Client: What is the target?

Consultant: It is a thioesterase domain-containing protein from hard ticks (Ixodidae), possibly just one domain of it. The site spans several strands and adjoining loops, mixing charged and hydrophobic side chains.

Client: Here is the target sequence: MFLVLPQVKLVSCEQEVAHFEMLVEKPHCNLSGTLHGGMAATLVDFYTCVLLSTAYDRRVLFASTELKTRFLGPAKMGDTILMETLIIHAGRTLACAEMDILDKATKKILVQGTHTAFIVPDEGK

And this is the starting nanobody: QVQLVESGGALVQPGGSLRLSCAASGFTFKIPIVRWYRQAPGKEREWVAGMIVKSGSTSYEDSVKGRFTISRDDARNTVYLQMNSLKPEDTAVYYCNVRSRGNYWGQGTQVTVSS

Co-folded model of the target and the binder:
């Protein structure tokens, strides 16, 4: 489906680990000029699902059961963030993926995210 | 009961070598990513090396490329950092990090490089 943030670029995807990056710009930021917490949570939600989708031979729909984010440090406007995304479990009924959002230059961990989702049963087609 | 235990830190002369070990136990799920970080006194913790376990792909901070090598022994569930051509600026506490359903950290092992 449509990506909300065309500024996000896939850097690599290899064996259940994907790296995405994004330059933090004004629309991503809160009033203090740092990455908005809600934006970070959206990145975790969406891009973990992008990676999880690659684990299935068919199109699957995910229904989130848990989205957890822990904010450890700010990403400032003008910084590039690296989103290190990994599949923890891709099962028949449940899937789990996680994402660290890092400062690309220093690799400091800024956000830790976990996304658990139920796989919606295929109703035919 | 996840535990990470680093060992192998020591006092060495410039130009020397050390091998750090990180023994992992208590994990009931796969370990996709392992990393080493270090923290010098009064500085923030910084990334040193990383590995995607399944593919074996490695990456290194620029100042350690060619000198440090991250590796893993699946049979022993242990991560290593081979450090060669050590310099005084490598002096730090070295931390093992495992990324698997969260981030797990060891308590660190001290490396001191001085004459």
């Amino acid at each position: 489906m449509f990506l909300v943030l065309p500024q996000v670029k896939l850097v690599s995807c290899e064996q259940e680990v994907a790296h995405f990056e994004m330059l933090v710009e004004k629309p991503h930021c809160n009033l203090s000029g740092t990455l908005h917490g809600g934006m970070a949570a959206t990145l975790v939600d969406f891009y973990t699902c992008v990676l999880l989708s690659t684990a299935y031979d068919r199109r699957v729909l995910f229904a989130s059961t848990e989205l957890k984010t822990r904010f450890l440090g700010p990403a400032k406007m003008g910084d590039t963030i690296l989103m290190e995304t990994l599949i923890i479990h891709a099962g028949r009924t449940l899937a789990c993926a996680e994402m660290d959002i890092l400062d690309k230059a220093t690799k400091k961990i800024l956000v830790q995210g976990t996304h658990t989702a139920f796989i919606v049963p295929d109703e035919g087609k | 009961q996840v535990q990470l235990v680093e060992s192998g830190g020591a006092l060495v002369q410039p130009g020397g070598s050390l091998r750090l070990s990180c023994a992992a136990s208590g994990f009931t799920f796969k370990i996709p990513i392992v990393r080493w970080y270090r923290q010098a006194p009064g500085k923030e913790r910084e990334w040193v090396a990383g590995m995607i376990v399944k593919s074996g792909s490695t990456s290194y901070e620029d100042s350690v490329k060619g000198r440090f090598t991250i590796s893993r022994d699946d049979a022993r569930n242990t991560v290593y950092l081979q450090m060669n051509s050590l310099k005084p600026e490598d002096t730090a506490v070295y931390y093992c990090n495992v990324r698997s359903r969260g981030n797990y950290w060891g308590q660190g092992t001290q490396v001191t490089v001085s004459s």

Consultant: Numbering is sequential along each chain, without an antibody scheme. All structures here are modeled, so every effect on binding is a prediction. Each candidate is compared with the reference, the best design so far, and its substitutions carry forward only if it is superior.

Client: What happens with binder substitutions R35K in CDR1 and S55K in CDR2?

Consultant: The start has no reliable pose, so their original contacts are unknown. Predicted binding is improved, and this becomes the reference. K35 forms a salt bridge with target E84, while K55 rests against target E14. Added positive charge may suit these acids, but neither substitution is isolated.

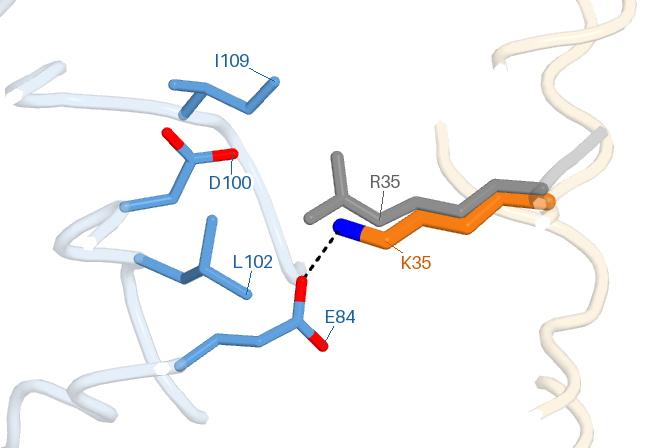
R35K near target E84, D100, L102 and I109, with the old side chain gray, the new one orange and target residues blue. Only one of the repeated predictions is pictured each time, with dashes for its possible hydrogen bonds; the text follows the consensus of the predictions, so the two can differ.

Client: What about P32A in CDR1 with G102A in CDR3?

Consultant: P32 lies against target V17, and G102 makes a backbone hydrogen bond to target E98. The candidate is far inferior by the score, with no dependable pose. Either substitution could alter a loop's shape.

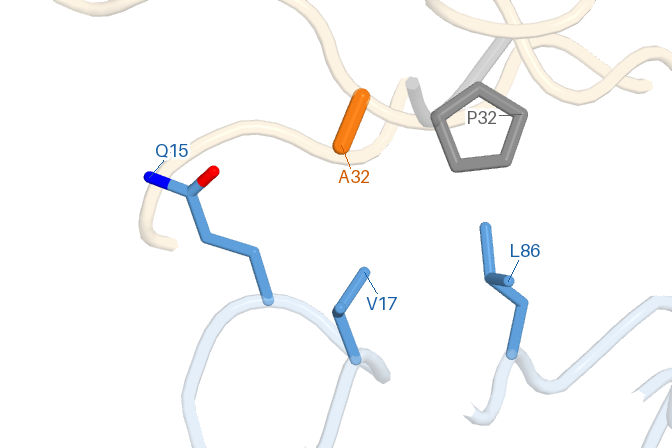
P32A beside target Q15, V17 and L86.

Client: And G102A paired with S57G in CDR2?

Consultant: S57 has no persistent target contact, whereas G102 bonds to target E98. Predicted binding is greatly reduced, and the placement is uncertain. Suspicion falls on the recurring G102A, though S57G could contribute.

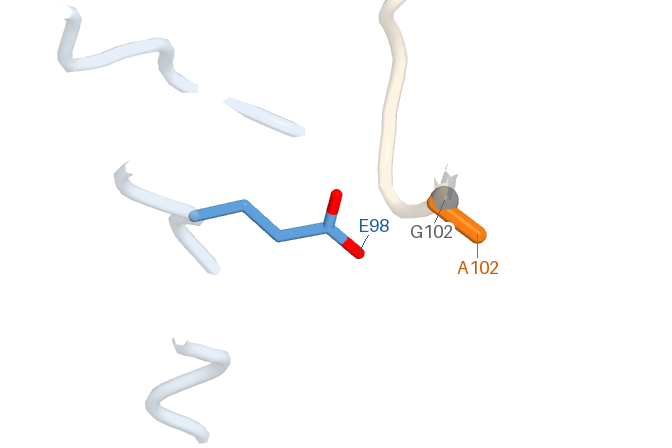
G102A near target E98, overlaid on the reference pose.

Client: How do I33F in CDR1 and R101S in CDR3 fare?

Consultant: I33 sits against target V17 and E84, and R101 against target I88. This is a much poorer predicted binder that finds no clear position. Crowding at 33 or lost packing at 101 could be responsible.

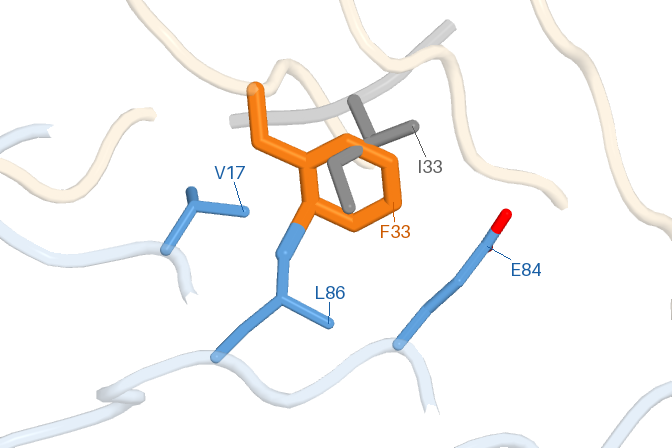
I33F beside target V17, E84 and L86.

Client: Suppose I33V comes with K55R?

Consultant: These replace the residues touching target V17 and E84, and target E14, respectively. The pair is predicted to weaken binding sharply, leaving the pose unresolved. Both are conservative, so exact shape may matter for at least one.

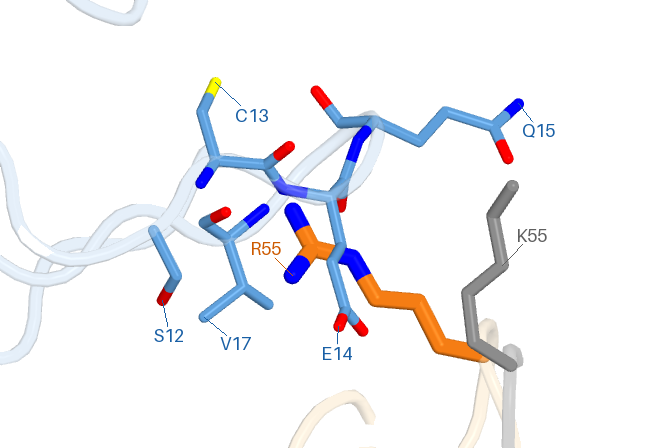
K55R overlaid on the reference pose, near target S12, C13, E14, Q15 and V17.

Client: What of I52V in CDR2 and N103G in CDR3?

Consultant: I52 only grazes target E14 and H19, while N103 hydrogen-bonds to target D100. The candidate is inferior by the score and has no trustworthy pose. Losing the asparagine's bond is a plausible, unproven cause.

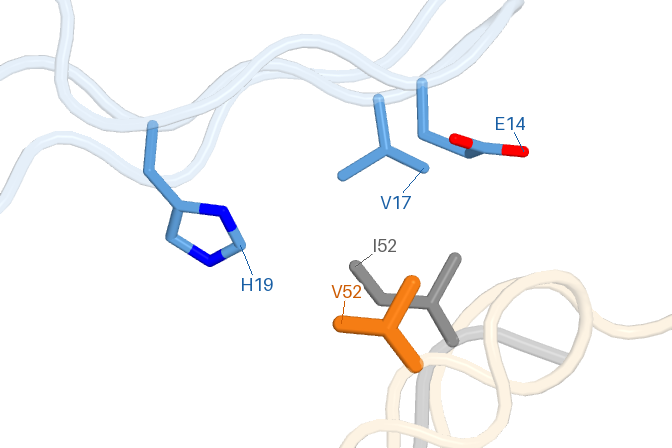
I52V beside target E14, V17 and H19.

Client: And S57G with R99Y in CDR3?

Consultant: S57 makes no lasting contact, but R99 lies against target L86 and D100 and forms salt bridges with E98 and D100. Predicted binding is heavily reduced, with no settled placement. Tyrosine cannot supply that charge, which probably matters more than S57G.

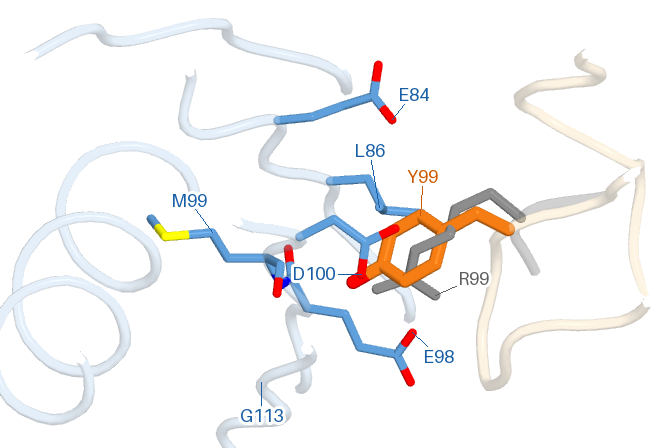
R99Y overlaid on the reference pose, among target E84, L86, E98, M99, D100 and G113.

Client: What does G102N do alone?

Consultant: It replaces the glycine whose backbone bonds to target E98. The candidate is a far poorer predicted binder, lacking a reliable pose. Together with the alanine results, this suggests the loop needs glycine's small size or backbone freedom.

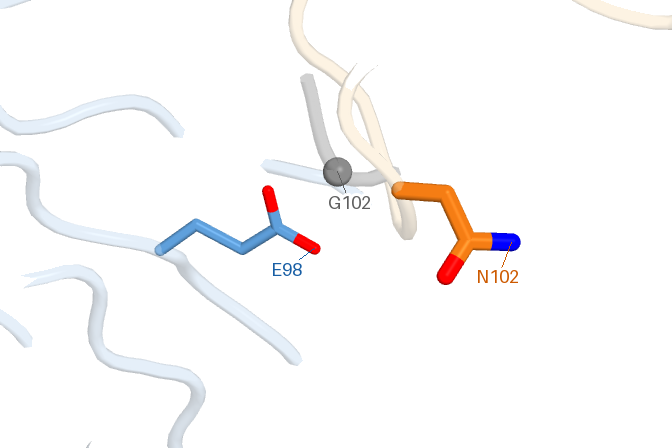
G102N beside target E98.

Client: And I33T by itself?

Consultant: The isoleucine contacts target V17 and E84. Threonine is predicted to weaken binding greatly, and no firm pose emerges. It is smaller and more polar; given the phenylalanine and valine candidates too, isoleucine's hydrophobic shape seems to fit best.

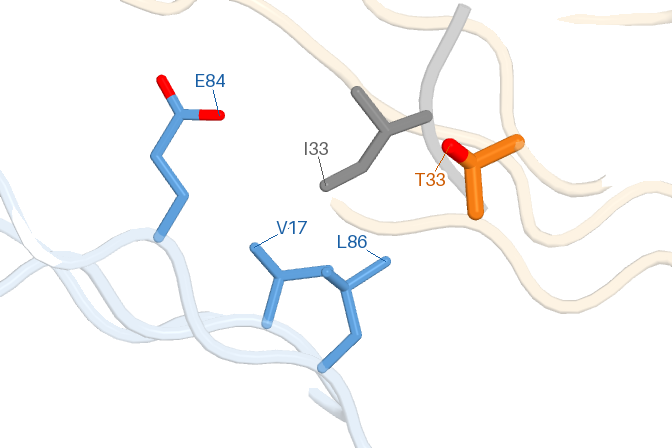
I33T beside target V17, E84 and L86.

Client: How about I52F with G102D?

Consultant: I52 brushes target E14 and H19, and G102 bonds to target E98. By the score this is far inferior, and its position is uncertain. Losing glycine may suffice, and aspartate could also repel E98, so I52F cannot be judged separately.

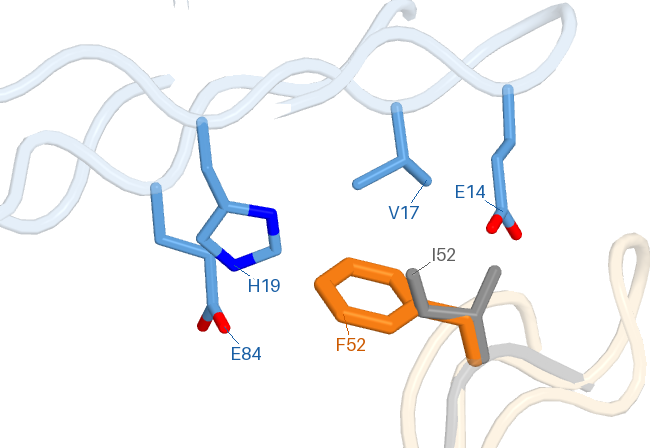
I52F overlaid on the reference pose, near target E14, V17, H19 and E84.

Client: What follows from R101W?

Consultant: R101 rests on target I88. Predicted binding is much reduced, without a dependable pose. Since tryptophan and the earlier serine both fare badly, a long, flexible, positive side chain may matter more than hydrophobicity.

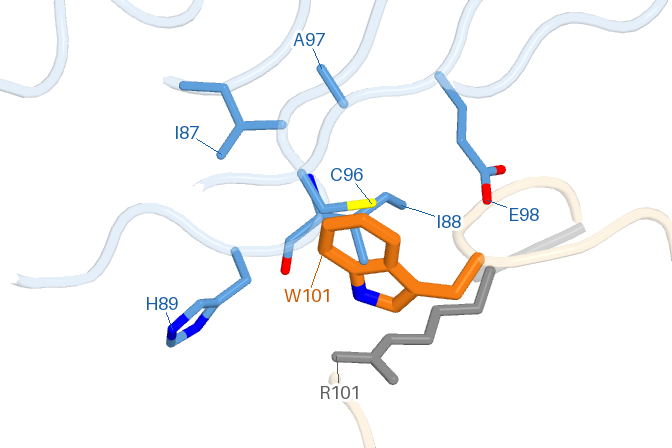
R101W overlaid on the reference pose, near target I87, I88, H89, C96, A97 and E98.

Client: What does P32R do?

Consultant: The proline touches target V17. The candidate is a better predicted binder and becomes the reference. R32 forms a salt bridge with target E16 and packs against L86, although binder I33 loses contact with V17. Arginine probably supplies reach and charge that proline and alanine lack.

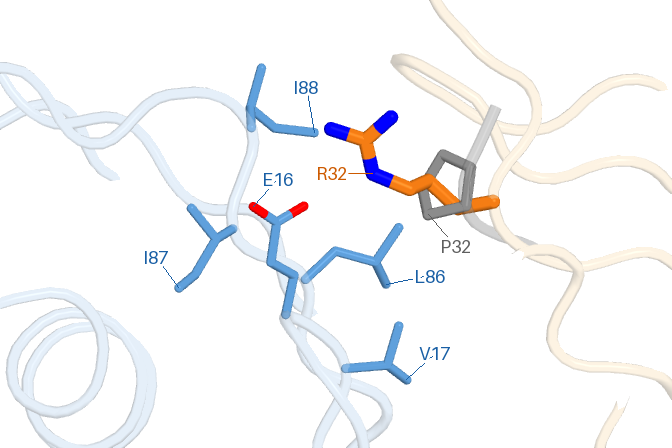
P32R among target E16, V17, L86, I87 and I88.

Client: And K35R with I52S?

Consultant: K35 pairs with target E84, and I52 now lies against target E14 and V17. The substitutions are predicted to strengthen binding, so both enter the reference. The restored R35 keeps the salt bridge, and S52 hydrogen-bonds to E14. Binder F29 gains packing on target I88, and R32 on V17. A small polar residue may suit E14 better, but the credit cannot be divided.

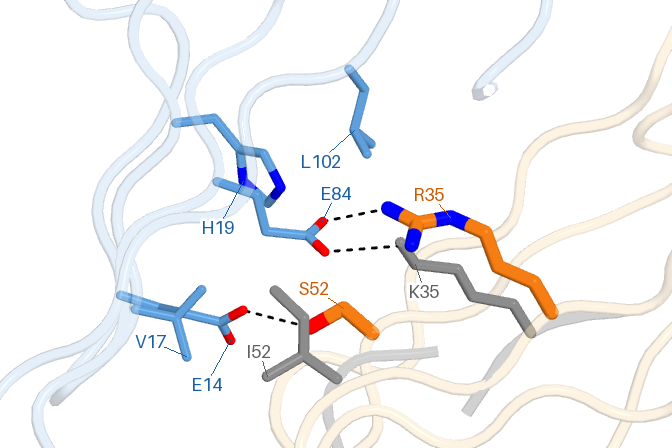
K35R and I52S near target E14, V17, H19, E84 and L102.

Client: What about F29L in CDR1 with R99T?

Consultant: F29 covers target I88, while R99 touches L86 and pairs with E98 and D100. The candidate is far inferior by the score, with its pose unresolved. Losing R99's charge is again a likely cause, and leucine may cover I88 less well.

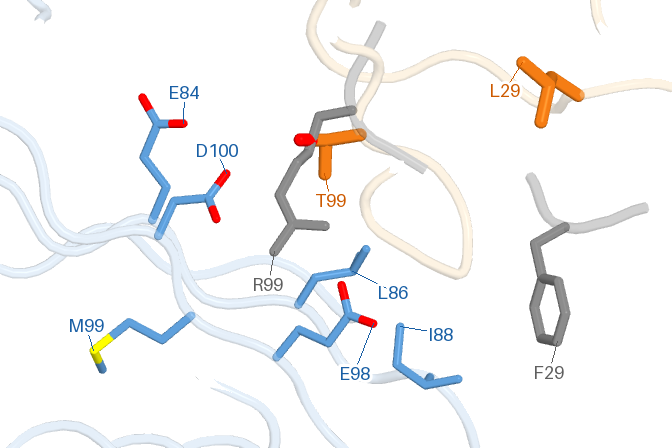
R99T and F29L near target E84, L86, I88, E98, M99 and D100.

Client: How do R32Q and N103F fare?

Consultant: R32 pairs with target E16, packs against V17 and L86, and hydrogen-bonds to the I87 backbone; N103 bonds to target D100. Predicted binding is sharply reduced, and no clear placement remains. Glutamine lacks the charge and phenylalanine the hydrogen-bonding group, so either may be responsible.

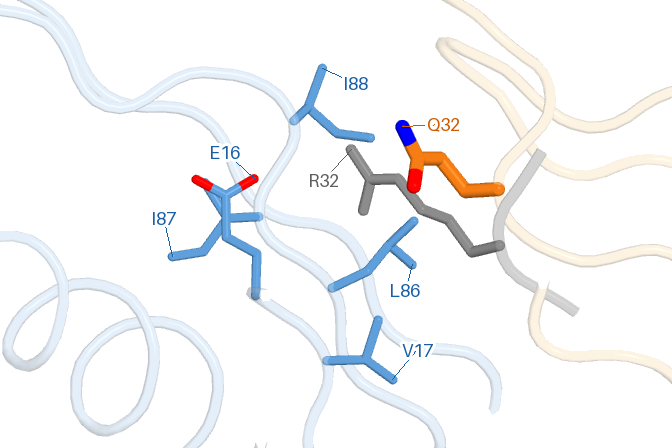
R32Q among target E16, V17, L86, I87 and I88.

Client: And R35M with K54R in CDR2?

Consultant: R35 forms the salt bridge with target E84, and K54 hydrogen-bonds to target Q15. This is a much poorer predicted binder, with no reliable pose. Neutral methionine probably leaves E84 unpaired, though K54R may also cost something.

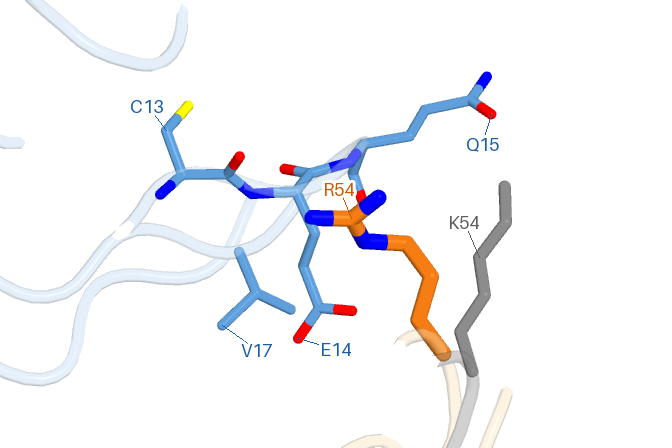
K54R overlaid on the reference pose, near target C13, E14, Q15 and V17.

Client: What happens with R32H and R101D?

Consultant: R32 engages target E16, V17, L86 and I87, and R101 rests on I88. The pair is predicted to weaken binding severely, leaving the position uncertain. Histidine is shorter and mostly neutral, while aspartate brings negative charge near target E98; both could hurt.

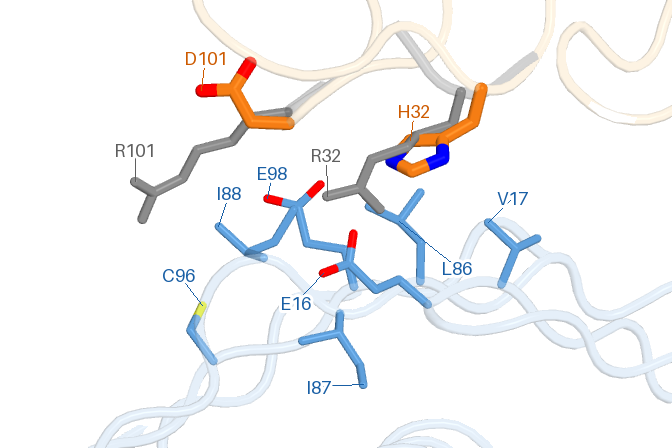
R32H and R101D near target E16, V17, L86, I87, I88, C96 and E98.

Client: And R99K alone?

Consultant: The arginine packs against target L86 and D100 and pairs with E98 and D100. The candidate is inferior by the score. Lysine keeps those contacts, although binder R32 loses its packing on V17. The contacts do not fully explain the drop, but arginine's broader charged group may engage the acids better.

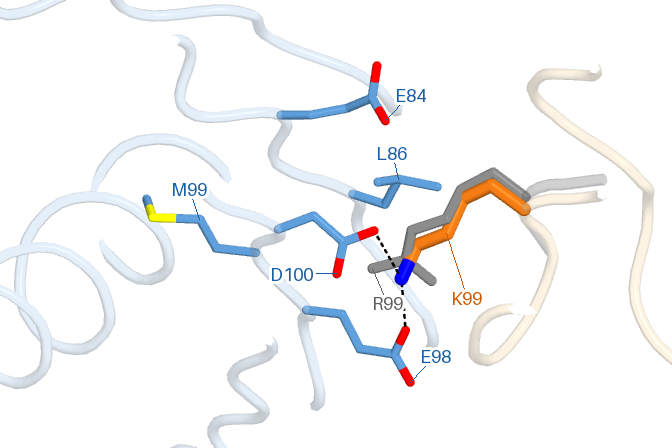
R99K among target E84, L86, E98, M99 and D100.

Client: Which design is best overall?

Consultant: The reference carrying P32R, I52S and S55K, with R35 restored, is a far better predicted binder than the start. Confidence in its modeled interface is moderate.

Its sequence is: QVQLVESGGALVQPGGSLRLSCAASGFTFKIRIVRWYRQAPGKEREWVAGMSVKKGSTSYEDSVKGRFTISRDDARNTVYLQMNSLKPEDTAVYYCNVRSRGNYWGQGTQVTVSS

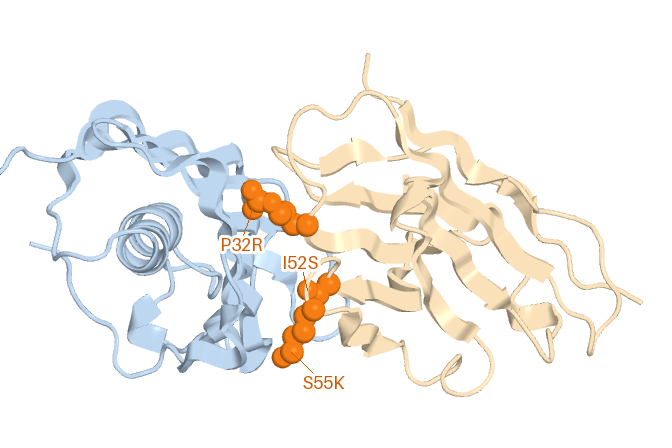
The final complex, with the target pale blue, the binder pale orange and side chains that differ from the start as orange spheres.

Client: So what does this target want from a binder?

Consultant: The predictions favor positive side chains facing the target's acids: binder R32 at E16, R35 at E84, and R99 at E98 and D100. Lysine also pairs with E84, but is less favorable at 99. Hydrogen bonds come from binder S52 to target E14, K54 to Q15, N103 to D100, and the G102 backbone to E98.

For packing, they favor binder I33 against target E84, and F29 and R101 against I88, while framework Y37 and W47 rest on target K107. K55 is retained, but has no clear final contact.

They disfavor a side chain at binder 102, a smaller polar residue at 33, and tryptophan at 101. Removing the positive charge at 32, 35 or 99 also looks costly, although that evidence comes from paired substitutions.